The target, a bacterial YD repeat-containing protein, has the sequence: MHDDKTAQGWPLPHPDNRLEDDVLRLRQAVQDVDQALTAARQLIDTKASSQGVQDAMDIVARRIEQLETATQALSTGKVASVNGVAGVNVKLNPEHIALGPANGATSESFGYDAQGRISSITRSVNGFSATTAVSYDGAGRVSQQQTSYRGRVRTETYAYDAATGRVSGVNATEVQG

The starting design, a 73-residue minibinder, has the sequence: GIPALNAKAKSEFAESEDIYAELMRVLEENGGDESHPDFLAVYRQATDKIYLIEKILEEIIALNDGIADYLNQ

Co-folded model of the target and the binder:
Amino acid sequence: MHDDKTAQGWPLPHPDNRLEDDVLRLRQAVQDVDQALTAARQLIDTKASSQGVQDAMDIVARRIEQLETATQALSTGKVASVNGVAGVNVKLNPEHIALGPANGATSESFGYDAQGRISSITRSVNGFSATTAVSYDGAGRVSQQQTSYRGRVRTETYAYDAATGRVSGVNATEVQG
Amino acid sequence: GIPALNAKAKSEFAESEDIYAELMRVLEENGGDESHPDFLAVYRQATDKIYLIEKILEEIIALNDGIADYLNQ
Repeated sequence: MHDDKTAQGWPLPHPDNRLEDDVLRLRQAVQDVDQALTAARQLIDTKASSQGVQDAMDIVARRIEQLETATQALSTGKVASVNGVAGVNVKLNPEHIALGPANGATSESFGYDAQGRISSITRSVNGFSATTAVSYDGAGRVSQQQTSYRGRVRTETYAYDAATGRVSGVNATEVQG
Repeated sequence: GIPALNAKAKSEFAESEDIYAELMRVLEENGGDESHPDFLAVYRQATDKIYLIEKILEEIIALNDGIADYLNQ
């Protein structure tokens, strides 16, 4: 477990820590601030003095900084919304999942080879480009399509029935590029 | 929410610094007499402001505690 801390020694969450462990660390820090605020109140309540005000202000100033840091740290891993749906208990419906045309390609554009055949297809998918290179065999039939999307490369190789000339299958592989 | 409360606490603290400067000015004018009525009037302003800030911080603590409970469900 990482034990990252501010310059003042307050716990910071870390992406490699378990969420529950970081929550407990931050909860204790918040409780310590509460105890310090009680001490500041007691200083003010005893007897009027400029030193008492100064001491209470110093305590409060440090606690403002500590709570700001703790709040920011606690919020770092929090999901504020999913696809524009927010709340304590977010429930996802099918329209909240990017499985259909609403999150699919919003445009397609085509590039052509010297023979006027489609040789590239570019699509915008979830705000990223998906680029397909199209290759042809010596008979002018599609032999391969290779699609690159967000660091993954999918290669589709076409098989043809020798007797009919029809597409008989597609073999696909996908690798992390 | 919490970011707004943090900003408010900082703003109120800046005001408390101005009140403390006035407290020290009054103290010096009155020869260091912390029982002087003018000192006590400014002292009350300072303590009222500190209590206000403490209330803001208590609200932040309560909201953070609620977030921590939710994340541990």

The site is a largely helical surface lined with nonpolar target residues, including Leu37, Ile44, Val53, Met57, Ile64 and Leu67, and interrupted by a loop from Thr46 to Ser49. Binder helices 1 and 2 lie along it, while the short helix 3 sits at one end. All structures and outcomes here are computed predictions, untested by experiment. Each candidate carries mutations in the binder and is compared with the parent sequence, the best design up to that point.

Tyr70Val, in helix 3, is predicted to be harmless. Neither side chain holds a steady contact with the target, so there is apparently little to gain or lose. A tie leaves the parent sequence unchanged.

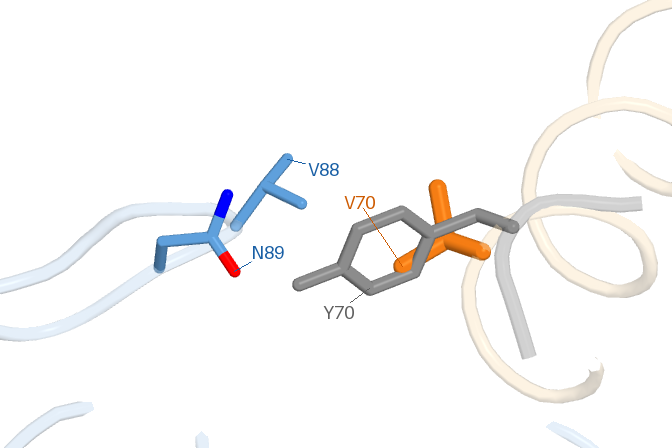
Tyr70Val is shown with target Val88 and Asn89, with the old side chain in gray, the new one in orange and target residues in blue. Dashes in these pictures mark polar contacts in a single prediction; the discussion ignores those that don't recur across predictions.

Ser16Leu in helix 1 and Ile61Val in helix 2 together leave computed binding about the same. Leu16 rests against target Met57, which serine only grazed, while the shorter Val61 keeps target Leu67 but gives up Val30, Val33 and Asp34. The effects may cancel, or both may be small.

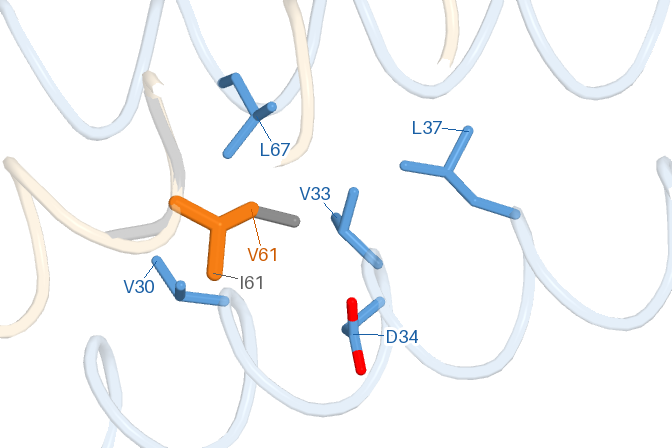
Ile61Val is shown with target Val30, Val33, Asp34, Leu37 and Leu67.

The calculation is indifferent to Gln45Glu in helix 2. Neither residue engages the target, so the added charge has no evident partner there.

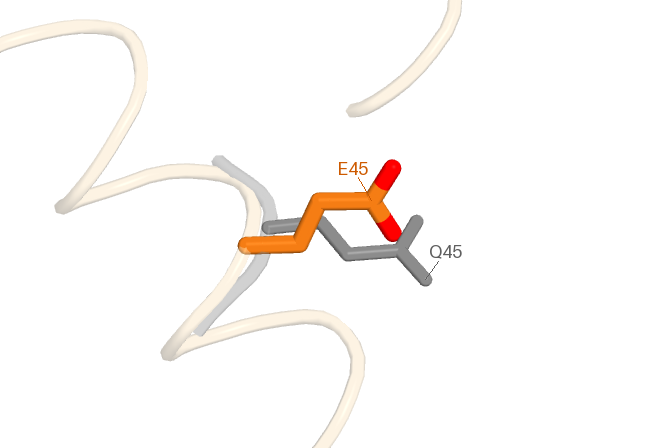
Gln45Glu is shown with no target residue close enough to draw.

Asp65Glu, in helix 3, brings no predicted change. The longer side chain adds some packing against target Arg27, but its carboxylate forms the same salt bridge that aspartate did.

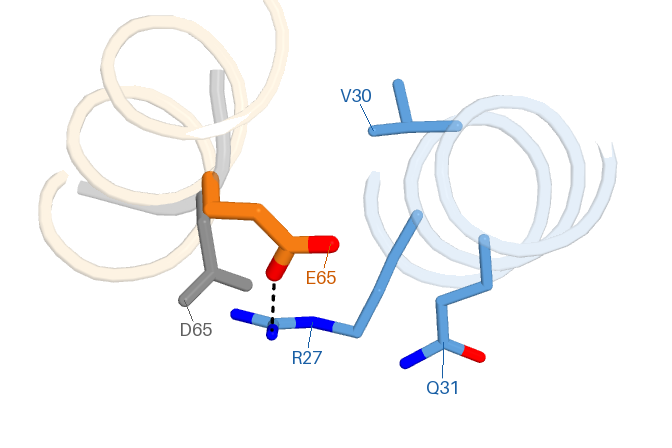
Asp65Glu is shown with target Arg27, Val30 and Gln31.

Leu57Val, in helix 2, is a predicted loss. Leucine lies among target Leu37, Ile64 and Leu67. Valine is shorter and less at home in a helix, so it may fail to fill this hydrophobic patch. The candidate cannot be placed reliably on the target, which leaves its new contacts unknown.

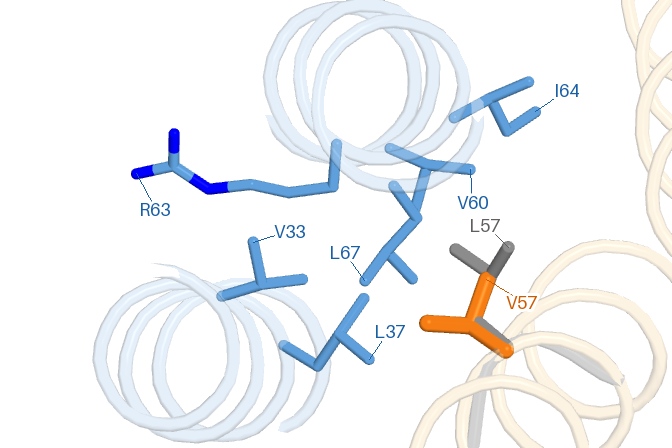
Leu57Val, overlaid on the parent's pose, is shown with target Val33, Leu37, Val60, Arg63, Ile64 and Leu67.

Combining Ile2Asn in helix 1 with Asn64Val in the loop after helix 2 is disfavored by the calculation. In the parent, Ile2 touches target Thr71, while Asn64 hydrogen-bonds to that threonine and lies against target Val30 and Leu74. A valine side chain cannot make this bond, and asparagine is more polar than isoleucine. The new binding geometry is uncertain, however, and neither mutation can be blamed alone.

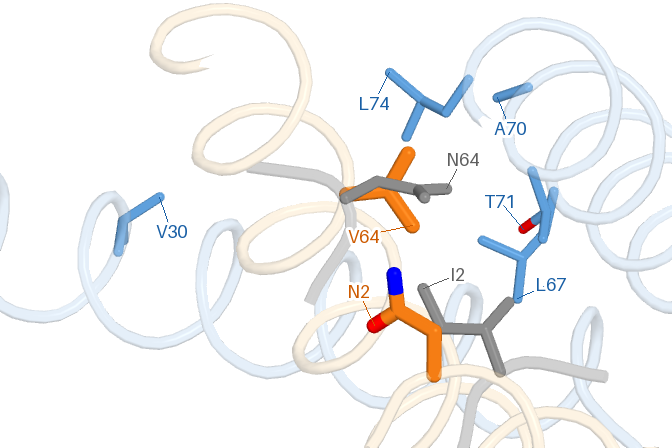
Asn64Val and Ile2Asn are shown with target Val30, Leu67, Ala70, Thr71 and Leu74.

With Phe39Leu, in helix 2, computed binding goes down. The phenyl ring covers target Ala48, Ser49 and Ser50, and its flat face plausibly suits these small residues better than a branched chain does. No dependable model of the mutant complex is available to confirm this.

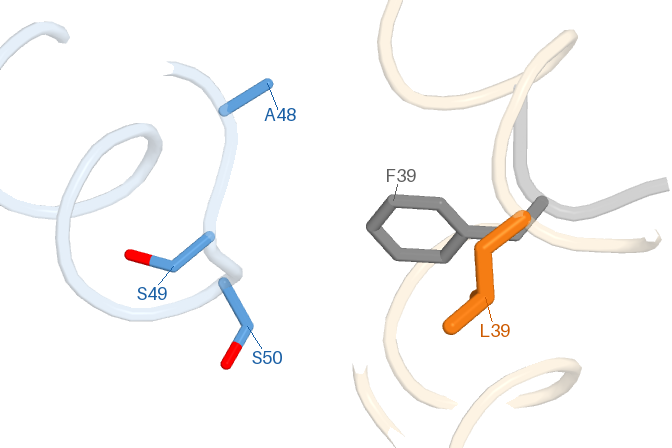
Phe39Leu is shown with target Ala48, Ser49 and Ser50.

Glu54Trp, in helix 2, is neutral in the calculation. Glutamate forms a salt bridge with target Arg41 and a hydrogen bond to its backbone, whereas tryptophan gives up both and only brushes target Val60. The tie suggests that these polar contacts bring little net benefit.

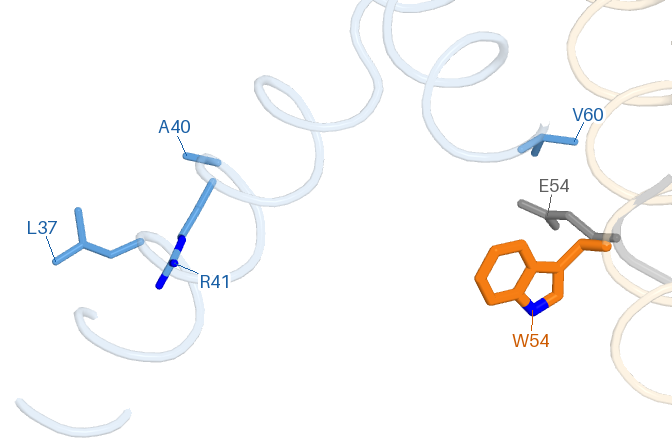
Glu54Trp is shown with target Leu37, Ala40, Arg41 and Val60.

Asn72Asp, in the binder's tail, is predicted to be harmless. Asparagine touches target Val23 and aspartate finds no lasting partner, so this peripheral contact seems dispensable.

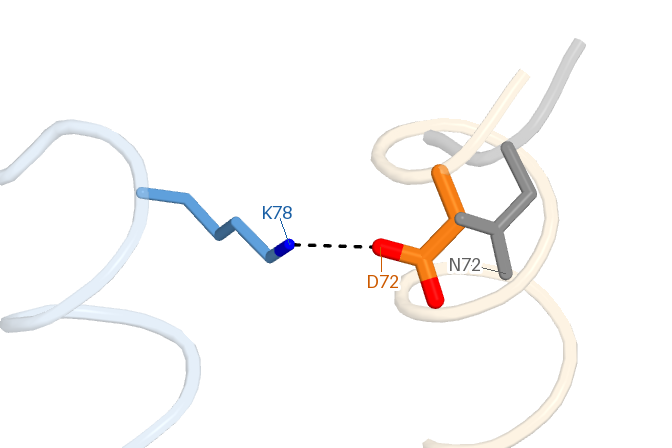
Asn72Asp is shown with target Lys78, with the old binder overlaid on the new pose.

Glu54Ile, in helix 2, produces a large predicted gain. Isoleucine replaces the polar bonds to target Arg41 with packing against that residue and target Leu37, and binder Ile50 now also reaches target Ala56. The likely explanation is that leucine and the aliphatic stem of arginine offer a greasy surface, where a carboxylate pays heavily for shedding water. Tryptophan is also hydrophobic but did not settle against this surface, so shape appears to matter too. This candidate becomes the parent sequence.

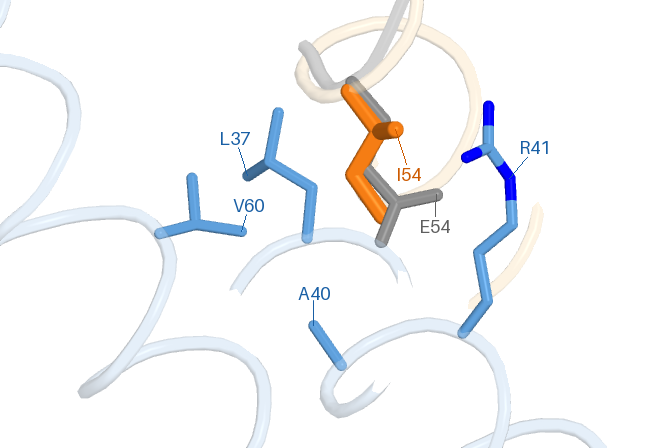
Glu54Ile is shown with target Leu37, Ala40, Arg41 and Val60.

After Phe13Tyr, in helix 1, computed binding stays level. The ring still lies on target Met57, Ala61 and Ile64 and adds Val60, although binder Glu17 loses touch with target Met57. The hydroxyl makes no hydrogen bond to the target, so the shared aromatic ring probably does the work.

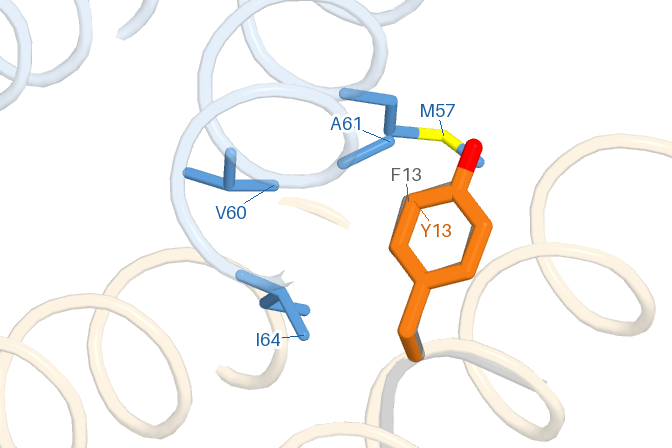
Phe13Tyr is shown with target Met57, Val60, Ala61 and Ile64.

Leu40Trp, in helix 2, is predicted to be harmful. Leucine scarcely reaches target Ala48, whereas tryptophan presses against it, and binder Phe39 loses its own contact with that alanine. The bulky indole may be displacing a neighbor better suited to the spot.

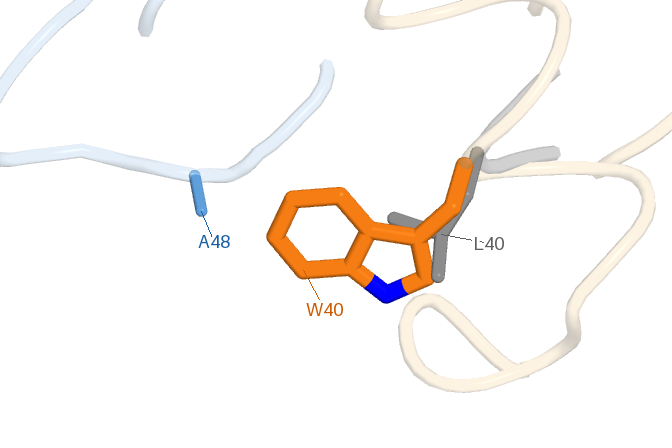
Leu40Trp is shown with target Ala48.

Ser35Asp, in the loop before helix 2, paired with Lys55Asp within that helix, makes no appreciable predicted difference. Ser35 had no regular partner, and Lys55 only skimmed the like-charged target Arg41. Now Asp35 forms a salt bridge with target Lys47, and Asp55 with target Arg41. Such bridges may be worth little when exposed to water, or may be offset here as binder Glu17 and Ile67 lose their packing on target Met57 and Leu74, respectively. The pair is not kept.

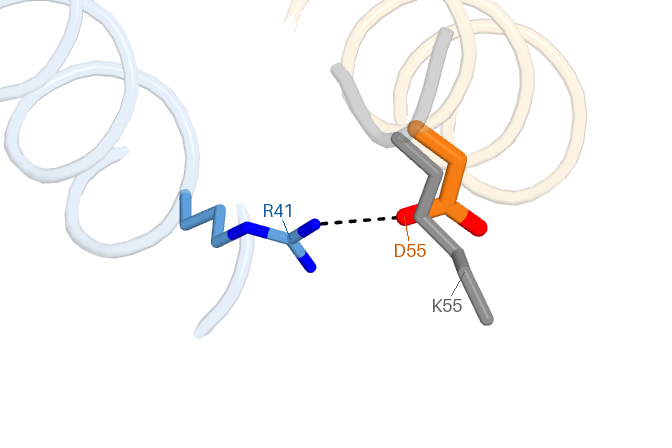
Lys55Asp is shown with target Arg41.

Ser35Asp paired with Asp65Pro, at the start of helix 3, is favored by the calculation. Asp35 again bridges to target Lys47. Asp65 has only a glancing contact with target Arg27 in this parent, and proline makes no steady contact. Meanwhile, binder Asn64 lets go of target Thr71 and Leu74, and binder Ile61 of target Asp34. These contacts do not explain the gain well. Proline restricts the backbone and might help position helix 3, but neither mutation is tested alone. Both enter the parent sequence.

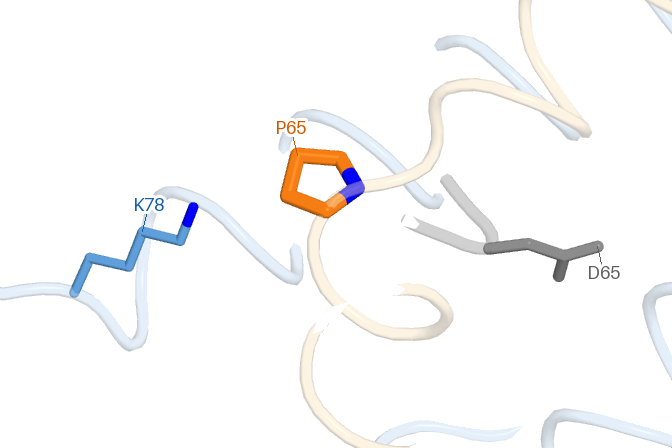
Asp65Pro is shown with target Lys78, with the old binder overlaid on the new pose.

Ile50Thr, in helix 2, sends computed binding sharply down. Isoleucine spans target Ile44, Ala56 and Met57, of which threonine retains only Ile44. The smaller, polar side chain probably leaves a gap and places a hydroxyl in nonpolar surroundings.

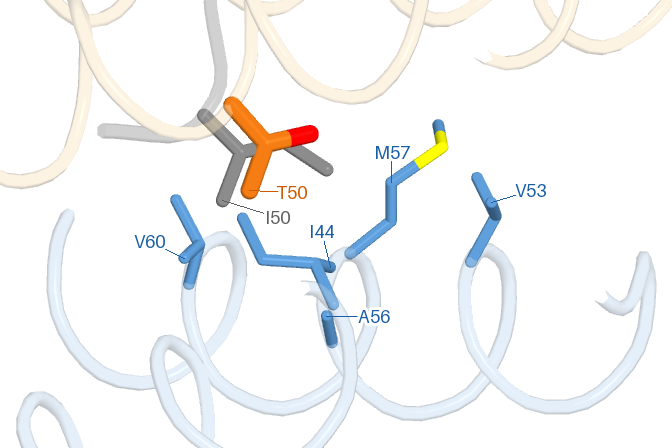
Ile50Thr is shown with target Ile44, Val53, Ala56, Met57 and Val60.

Thr47Ala, one turn away in helix 2, is predicted to be helpful. Both residues sit against target Ile44, so the contacts offer no clear reason. Alanine favors helices more than threonine does and brings no hydroxyl to this nonpolar neighbor, either of which could contribute. The mutation is kept.

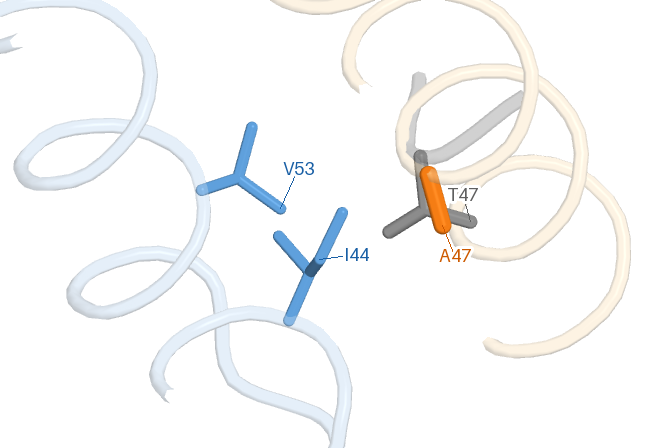
Thr47Ala is shown with target Ile44 and Val53.

The best design of the series carries Ser35Asp, Thr47Ala, Glu54Ile and Asp65Pro. Its interface is modelled with confidence, and its predicted gain over the start is large. Its sequence is: GIPALNAKAKSEFAESEDIYAELMRVLEENGGDEDHPDFLAVYRQAADKIYLIIKILEEIIALNPGIADYLNQ

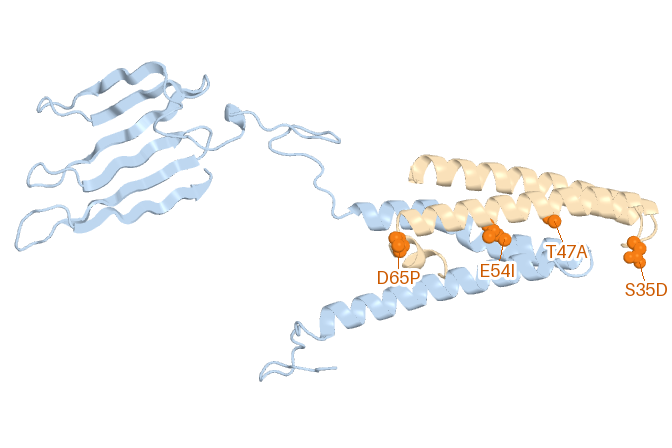
The final complex is shown with the target in pale blue, the binder in pale orange and the side chains that differ from the start as orange spheres.

Against this target, the predictions favor a well-fitted hydrophobic stripe along binder helix 2. They prefer isoleucine at position 50 against target Ile44, Ala56 and Met57, isoleucine at 54 against target Leu37, Ala40 and Arg41, and leucine at 57 reaching target Leu37 and Leu67. Position 47 does better with a small alanine, and position 39 with phenylalanine over the target's loop. On helix 1, position 13 accepts either phenylalanine or tyrosine. Binder Tyr20, Tyr43 and Tyr51 also line the modelled interface, although no candidate tests them.

At the edges, binder Asp35 and Pro65 are favored as a pair, but added salt bridges do not reliably raise computed binding. The predictions argue against shortening binder Leu57, making Ile50 smaller and polar, removing the ring of Phe39, crowding that ring from position 40, or combining Ile2Asn with Asn64Val. Along the central stripe, they favor nonpolar side chains that match the shape of the target's surface over those that merely add bulk.